# Nanobody variants against a phage transcriptional protein

The target is a phage transcriptional protein from Gammaproteobacteria.

Target sequence: MTAQPTQINLLNHHAAKRLRQLREQMALSRPKFADLLGIPPTTIKNYELGYREIGGGLFLLIANHPDLKQHIDWLLTGQAPSQIAEA

Starting nanobody, numbered sequentially along the chain: EVQLLESGGGEVQPGGSLRLSCAASGFTSSIIGMSWYRQAPGKQREWVSTITREGRATYAESVKGRFTISRDNAKNTLYLQMSSLRAEDTAVYYCATIVEYREGGRRSISEYWGQGTLVTVKP

In silico complex, binder last:
């Protein structure tokens, strides 16, 4: 009944698209991305396709992953990250 | 030793074209993809494009239809063909390689970065 469920669905839709972009910009297949995070590939697929709302555990895994953590703010909000990484 | 050597930057008029190159050396079969990033003065570094080892290209929305990424796998050389350039494309462009490796049985992903090449689109 409330607009809040619609807002969450929209936010999840955008986060799912950004999750796919993160994986693709790092040149990772779904199985390899899932292996990096220690979760099943079908979980990644369901999140990217919007079959399930992205669980908070995925965000926690990314935020604490040494190779991925610089992307968490962008993944959550869609804003470009600050300049915190150096090659 | 791993090295990335970018070239092709310069000044160009709006609507013009440039082709950037990036030669990667010192890497082994661990490279799974190559990317371009850019950083304009006072702005955050942003992703531009990635091409996988298999040749599948992806692009940031801001450059789709104007930029084309490609690579020569035999030479480990990455290219970015830029056309229809605009003032907002002015930035230092960085080449990156994406390397997969194992350490202690754990799979990890690392990115190795070049030093950048400046592209200036004159007003």
């Amino acid at each position: 009944m409330t607009a809040q469920p619609t807002q969450i669905n929209l936010l999840n839709h955008h986060a799912a698209k950004r999750l796919r972009q993160l994986r693709e910009q790092m040149a990772l297949s779904r199985p390899k991305f899932a292996d990096l995070l220690g979760i099943p590939p079908t979980t990644i697929k369901n999140y990217e396709l919007g079959y399930r709302e992205i669980g908070g555990g995925l965000f926690l895994l990314i935020a604490n992953h040494p190779d991925l953590k610089q992307h968490i703010d962008w993944l959550l909000t869609g804003q470009a990250p600050s300049q915190i990484a150096e090659a | 030793e791993v090295q990335l050597l970018e070239s092709g930057g310069g000044e160009v008029q709006p609507g013009g074209s440039l082709r950037l190159s990036c030669a990667a050396s010192g890497f082994t079969s661990s490279i799974i993809g190559m990317s371009w990033y850019r950083q304009a003065p006072g702005k955050q570094r942003e992703w531009v494009s990635t091409i996988t080892r298999e040749g599948r290209a992806t692009y940031a929305e801001s450059v789709k239809g104007r930029f084309t990424i490609s690579r020569d796998n035999a030479k480990n050389t990455l290219y970015l063909q830029m056309s229809s350039l605009r003032a907002e494309d002015t930035a230092v462009y960085y080449c990156a390689t994406i390397v997969e490796y194992r350490e202690g049985g754990r799979r990890s992903i690392s990115e190795y970065w070049g030093q950048g090449t400046l592209v200036t689109v004159k007003p």

All structures and outcomes here are computed, and none is measured by experiment.

1. Predicted binding verdict, E100W in the binder: greatly worsened. In the starting design, E100 in CDR3 forms a salt bridge with target K32. Tryptophan removes the negative charge and adds a bulky ring, and the variant cannot be placed reliably on the target. Either change could be responsible, and the starting sequence remains the working design.

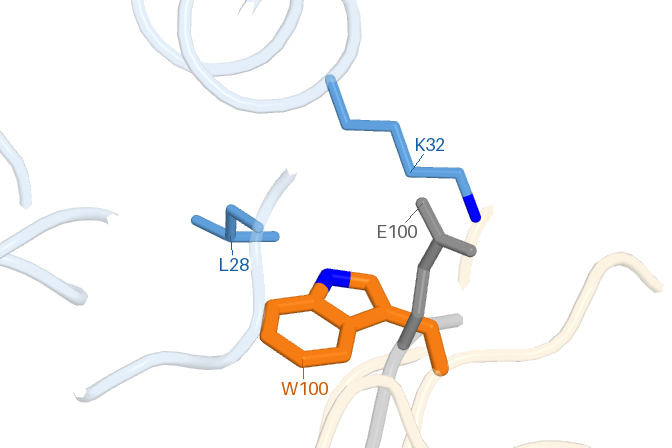
E100W laid onto the earlier design's pose, with the old side chain gray, the new one orange and target L28 and K32 blue. In every panel, a dashed line is a polar contact in that particular model; some don't hold up in repeat predictions, and the text doesn't count them.

2. The binder with I109N is a far weaker predicted hit than the working design. I109 in CDR3 rests against target M26, L28 and L36, while its backbone hydrogen-bonds to target D67. With asparagine, no dependable binding arrangement emerges. A polar amide is probably a poor partner for these three hydrophobic side chains.

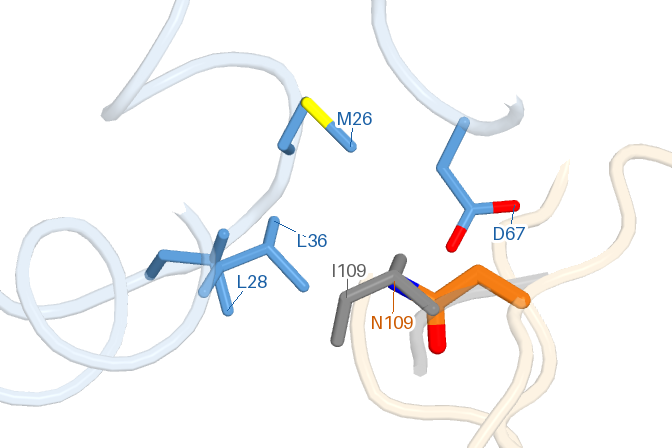
I109N beside target M26, L28, L36 and D67.

3. Following I98V and R107Y, the modelled complex shows improved binding. Both substitutions lie in CDR3, where the smaller V98 keeps the contact with target M26. Y107 gives up the arginine's salt bridge to target D35 and lies against L28, K32, D35 and L36, while binder R102 takes over the bridge. The loop thus appears to gain aromatic packing while preserving a charge pair, although neither substitution is tested alone. Both enter the working design.

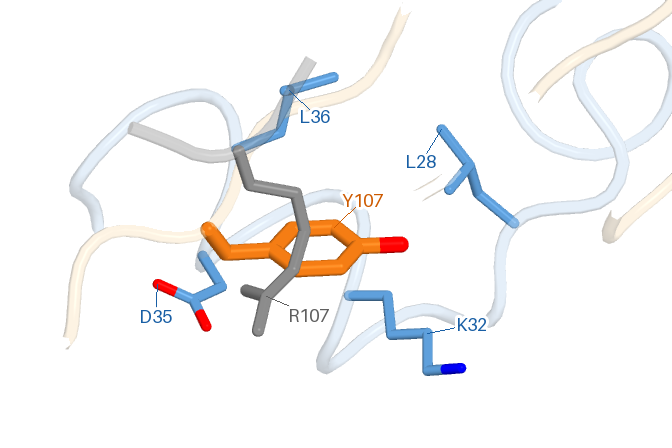
R107Y with target L28, K32, D35 and L36.

4. The I109F variant is predicted to bind much less strongly. Isoleucine reaches target M26, L28, L36 and D67, whereas phenylalanine keeps only L28 and L36. Nearby, binder R102 loses its bridge to target D35, Y107 loses target L36, and E111 loses target M26. The ring is hydrophobic, but its shape seems to unsettle the rest of CDR3.

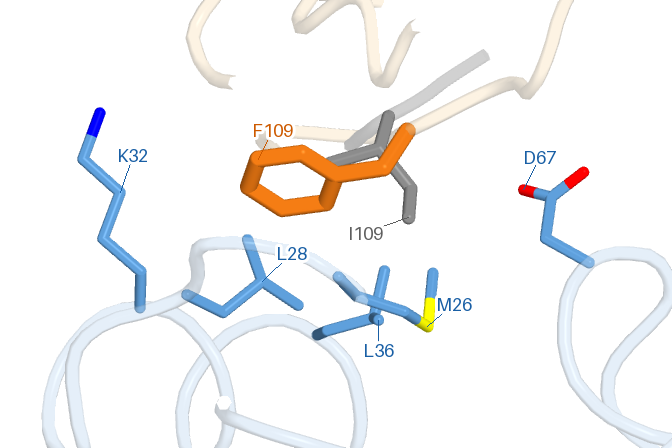
I109F among target M26, L28, K32, L36 and D67.

5. Expected effect on affinity, V99T: beneficial. Neither valine nor threonine at this CDR3 position makes a lasting contact with the target, so the contacts do not explain the gain. Threonine keeps the branched shape and replaces a methyl group with a hydroxyl, which might suit the loop's conformation or its exposure to water. The working design now carries T99.

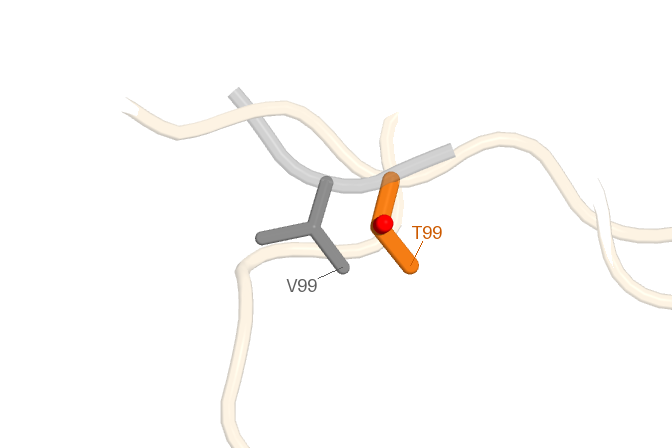
V99T, with no target residue near enough to be drawn.

6. Predicted binding verdict, Y107D in the binder: sharply worsened. The tyrosine covers target L28, K32, D35 and L36, and the aspartate variant has no trustworthy placement. A short carboxylate offers the two leucines little surface and may also repel target D35. The result supports a real role for the tyrosine, which stays.

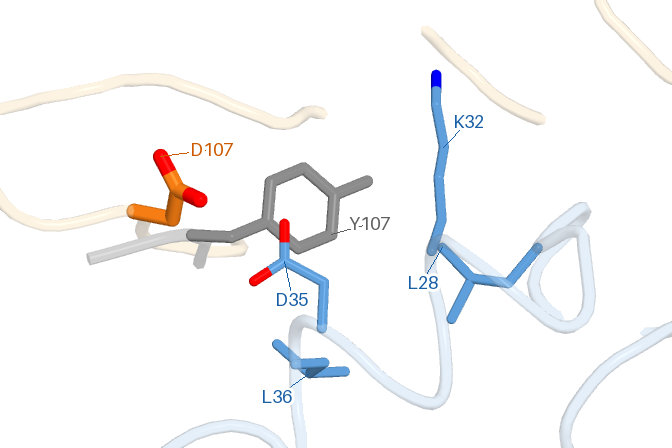
Y107D laid onto the earlier design's pose, with target L28, K32, D35 and L36.

7. The binder with I32F is a much weaker computed hit than the working design. I32 in CDR1 touches target A27 and L28, and phenylalanine keeps both while adding target K32. In the binder's framework, Q39 and W113 gain contacts with the target's tail, but W47 loses target Q21. The added contacts do not account for so large a decline; the ring may shift how the whole nanobody sits.

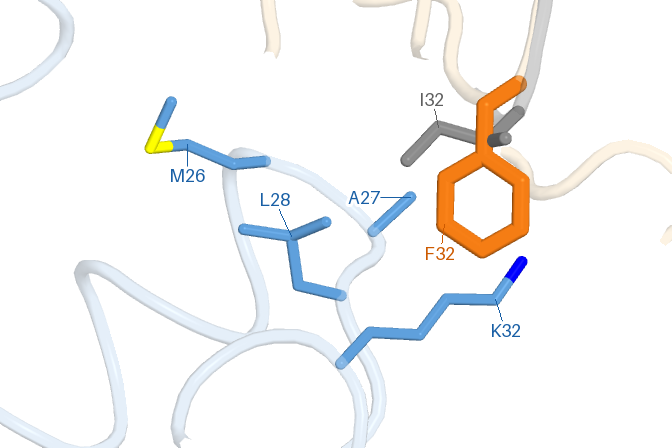
I32F next to target M26, A27, L28 and K32.

8. Following Y101R, the complex shows improved predicted binding. This CDR3 position holds no persistent target contact before or after, so the cause is uncertain. Arginine could be favored by longer-range attraction to acidic target residues such as D67, or simply by being well solvated. R101 joins the working design.

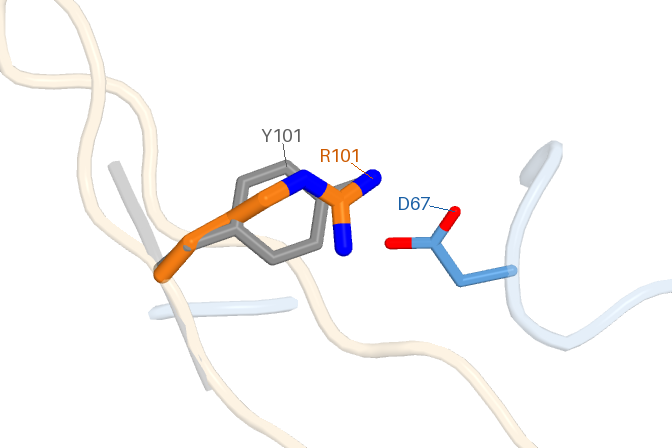
Y101R with target D67.

9. The I109F variant, now alongside T99 and R101, is again expected to bind far less strongly. This time the ring keeps target L36 and D67, including the backbone hydrogen bond, and trades L28 for M26 and L68. Binder I32 comes away from target A27 and L28, and the bridge from binder R102 to target D35 breaks once more. Losing that bridge in both backgrounds suggests that the ring fits only at its neighbors' expense.

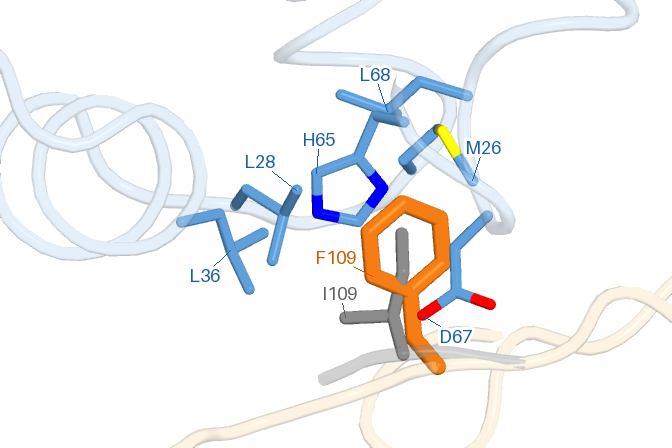
I109F among target M26, L28, L36, H65, D67 and L68.

10. Computed effect on affinity, S108T with E111R: detrimental. In CDR3, S108 only grazes target L36 and D67, and threonine grazes L36 alone. E111 hydrogen-bonds to target Q70 and H71, whereas arginine lies against target M26 instead. Binder I109 also loses its backbone bond to target D67. The missing hydrogen bonds plausibly outweigh some new packing elsewhere, but the two substitutions cannot be judged separately.

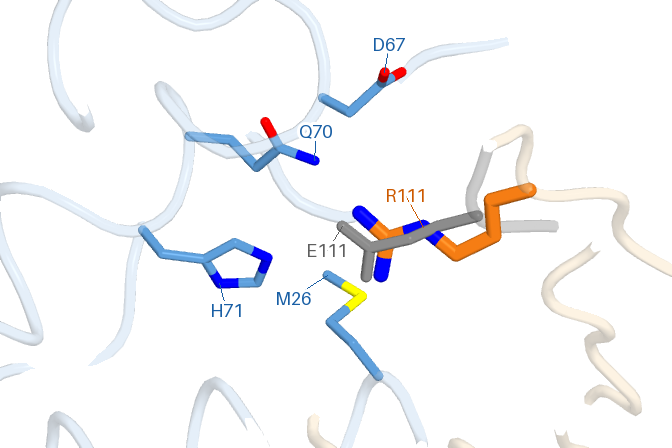
E111R with target M26, D67, Q70 and H71.

11. Modelled binding verdict, V98L in the binder: greatly worsened. V98 sits against target M26. With leucine, the nanobody docks differently, and L98 meets target Q21, L22, Q25 and W74, with a backbone hydrogen bond to Q25. These contacts belong to another arrangement and are no addition to the old one. Since isoleucine and valine both reach M26, the original site may prefer a side chain that branches close to the backbone.

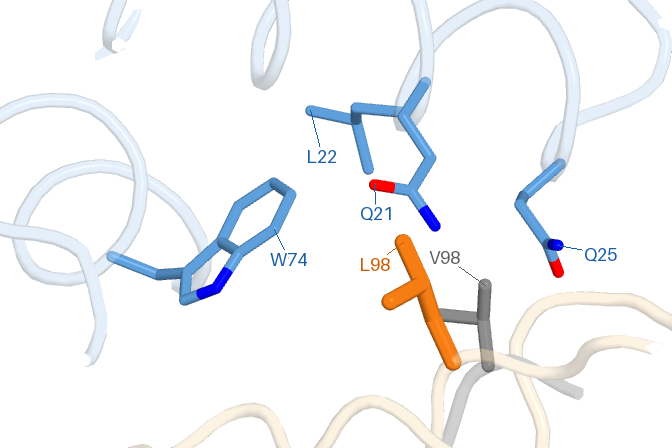
V98L, with the old binder laid onto the new pose beside target Q21, L22, Q25 and W74.

12. The binder with I32F and Y107F is a far weaker predicted hit than the working design. F32 again adds target K32, while F107, lacking the hydroxyl, keeps target K32, D35 and L36 but loses L28. Binder W47 and T52 lose target Q21 and A27 respectively, and a new salt bridge from binder R101 to target D67 does not compensate. I32F is already very costly alone, so this variant says little about the hydroxyl.

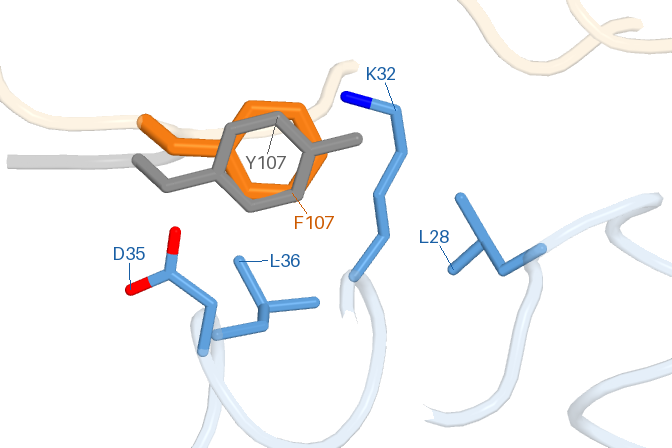
Y107F with target L28, K32, D35 and L36.

13. Following Y107F and E111L, the modelled complex shows severely impaired binding. F107 again lacks the contact with target L28. Leucine cannot make the glutamate's hydrogen bonds to target Q70 and H71, and only brushes M26. Binder S35 and Q44 also lose their bonds to the target backbone at Q25 and A80. Both substitutions remove contacts, and either could drive the decline.

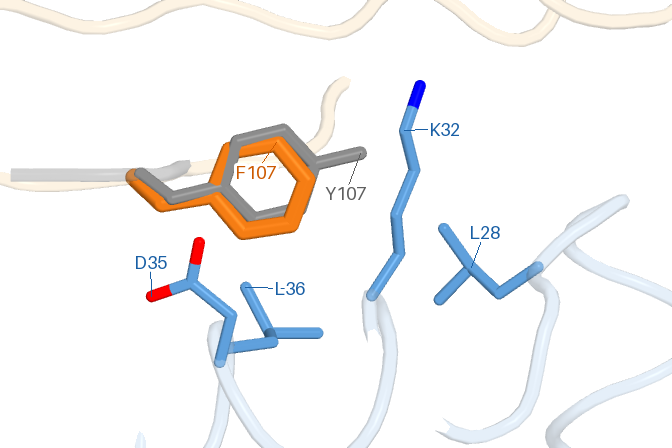
Y107F, from the variant that also carries E111L, beside target L28, K32, D35 and L36.

14. The variant with R102N and Y107W is expected to bind much less strongly. Neutral N102 loses the salt bridge to target D35 and finds no steady replacement. W107 still covers target L28, K32 and L36 but also lets go of D35, and binder I32 parts from target A27 and L28. Leaving D35 without either partner is a plausible cause, as is the bulk of the indole.

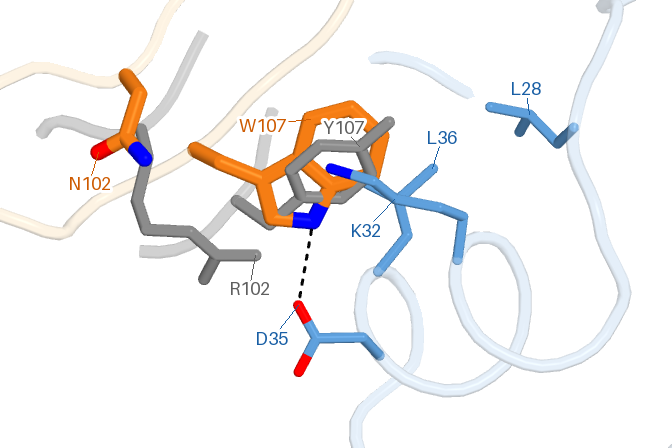
Y107W and R102N with target L28, K32, D35 and L36.

15. Predicted effect on affinity, G33Y with T50G: strongly detrimental. G33 in CDR1 hardly reaches target A27, while tyrosine spreads over Q25, M26 and A27. In CDR2, glycine removes both the packing of T50 against target Q25 and its hydrogen bond to that residue's backbone. Binder S35 loses its bond to the same backbone, and I32 loses target A27 and L28. The new aromatic surface apparently cannot replace these close interactions, and may itself displace some.

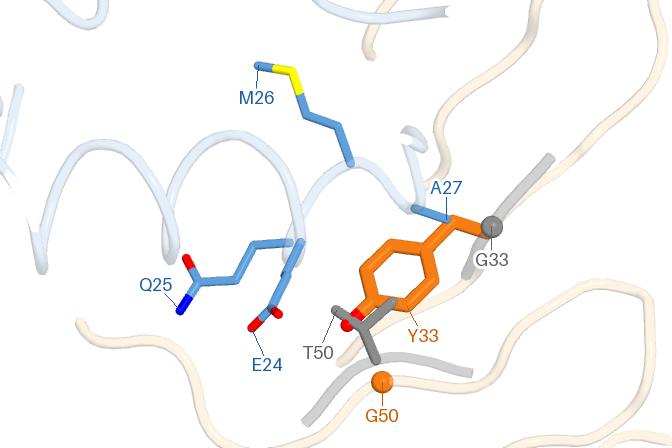
G33Y and T50G along target E24, Q25, M26 and A27.

16. Computed binding verdict, I109Y and E111L in the binder: greatly worsened. Y109 retains the isoleucine's contacts with target L28, L36 and D67 and adds M26, but L111 abandons target Q70 and H71. Farther away, binder S35 and T50 both lose their bonds to the backbone of target Q25, and I32 loses target L28. This fits the earlier results for a ring at 109 and for replacing E111, without showing which matters more.

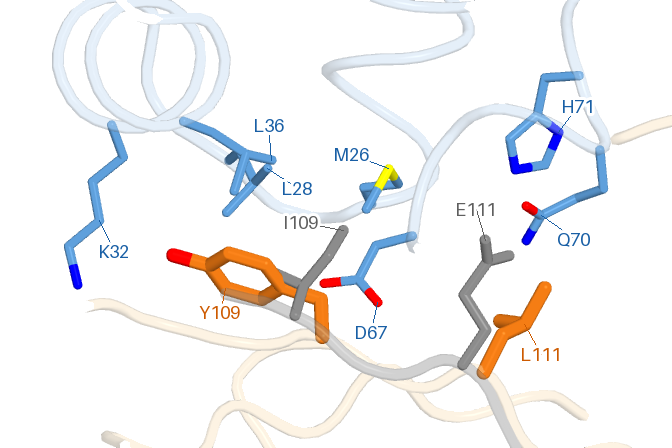
I109Y and E111L with target M26, L28, K32, L36, D67, Q70 and H71.

17. The binder with I109V is a predicted hit comparable to the working design. Valine, one carbon shorter, loses target L28 but keeps L36, D67 and the backbone hydrogen bond. Binder R45 and Y94 gain contact with target I84, and E111 with target M26. A compact, branched hydrophobic residue appears sufficient here. With no clear gain, the working design keeps I109.

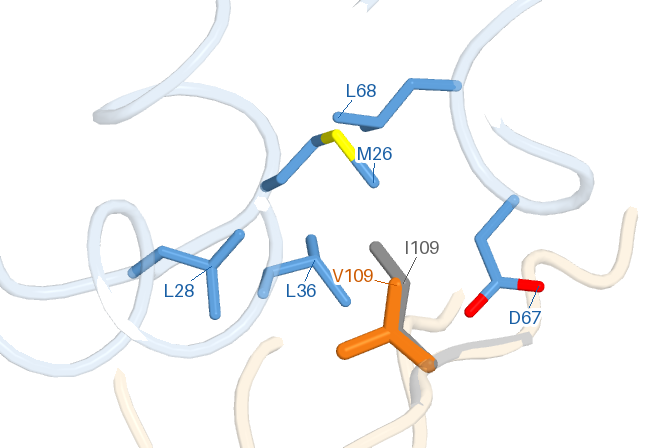
I109V among target M26, L28, L36, D67 and L68.

18. Following T50L and E111N, the complex shows heavily impaired predicted binding. L50 has no hydroxyl to bond with the backbone of target Q25 and touches A27 instead. The shorter, neutral N111 only skims target Q70, where glutamate bonds to both Q70 and H71. Binder S35, W47 and T52 lose contacts with target Q25, Q21 and A27 respectively. Two polar attachment points weaken together, so the share of each substitution is unknown.

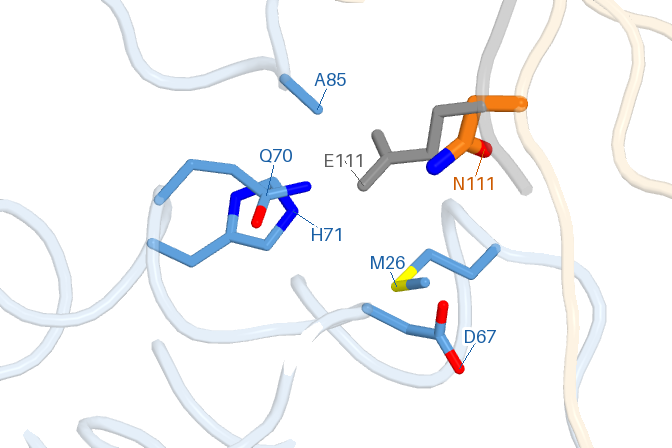
E111N with target M26, D67, Q70, H71 and A85.

The best design overall is variant 8, which carries I98V, V99T, Y101R and R107Y. It is predicted to bind far better than the starting nanobody, and its interface is modelled with confidence.

Final sequence: EVQLLESGGGEVQPGGSLRLSCAASGFTSSIIGMSWYRQAPGKQREWVSTITREGRATYAESVKGRFTISRDNAKNTLYLQMSSLRAEDTAVYYCATVTERREGGRYSISEYWGQGTLVTVKP

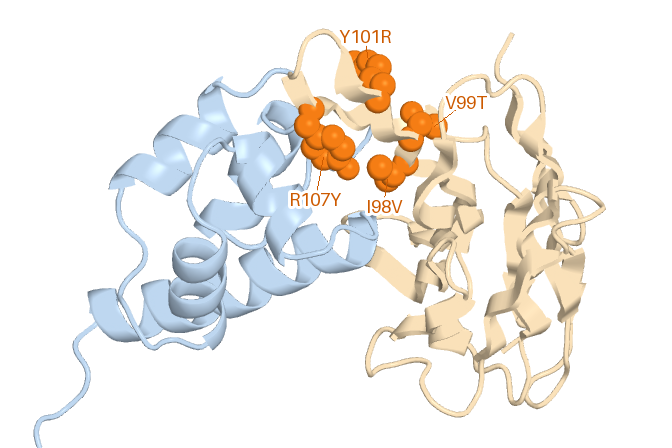
The whole final complex, with the target pale blue, the binder pale orange and the side chains that differ from the start as orange spheres.

The predictions favor a CDR3 that covers the target's hydrophobic M26, L28 and L36 with closely fitted side chains: valine at 98, tyrosine at 107, and isoleucine or valine at 109. Around that patch they favor matched polar partners, with binder E100 facing target K32, R102 facing target D35, and E111 bonding to target Q70 and H71. The support for R102 and E111 comes only from paired substitutions. Binder T99 and R101 are also preferred, although neither has a steady target contact.

Outside CDR3, the favored design holds target Q25 through hydrogen bonds from binder S35, Y37 and T50, with W47 packed alongside. Binder I32 and T52 meet the target loop at A27, while framework Q44, R45 and W113 engage the target's tail. Most of these positions are untested, so their importance rests on the modelled structure.

The predictions disfavor phenylalanine at binder positions 32 and 109, leucine at 98, tryptophan at 100, aspartate at 107 and asparagine at 109. Larger side chains often add local contacts while others are lost across the interface, so the preferred binder fills the hydrophobic patch without disturbing the hydrogen bonds and salt bridges around it.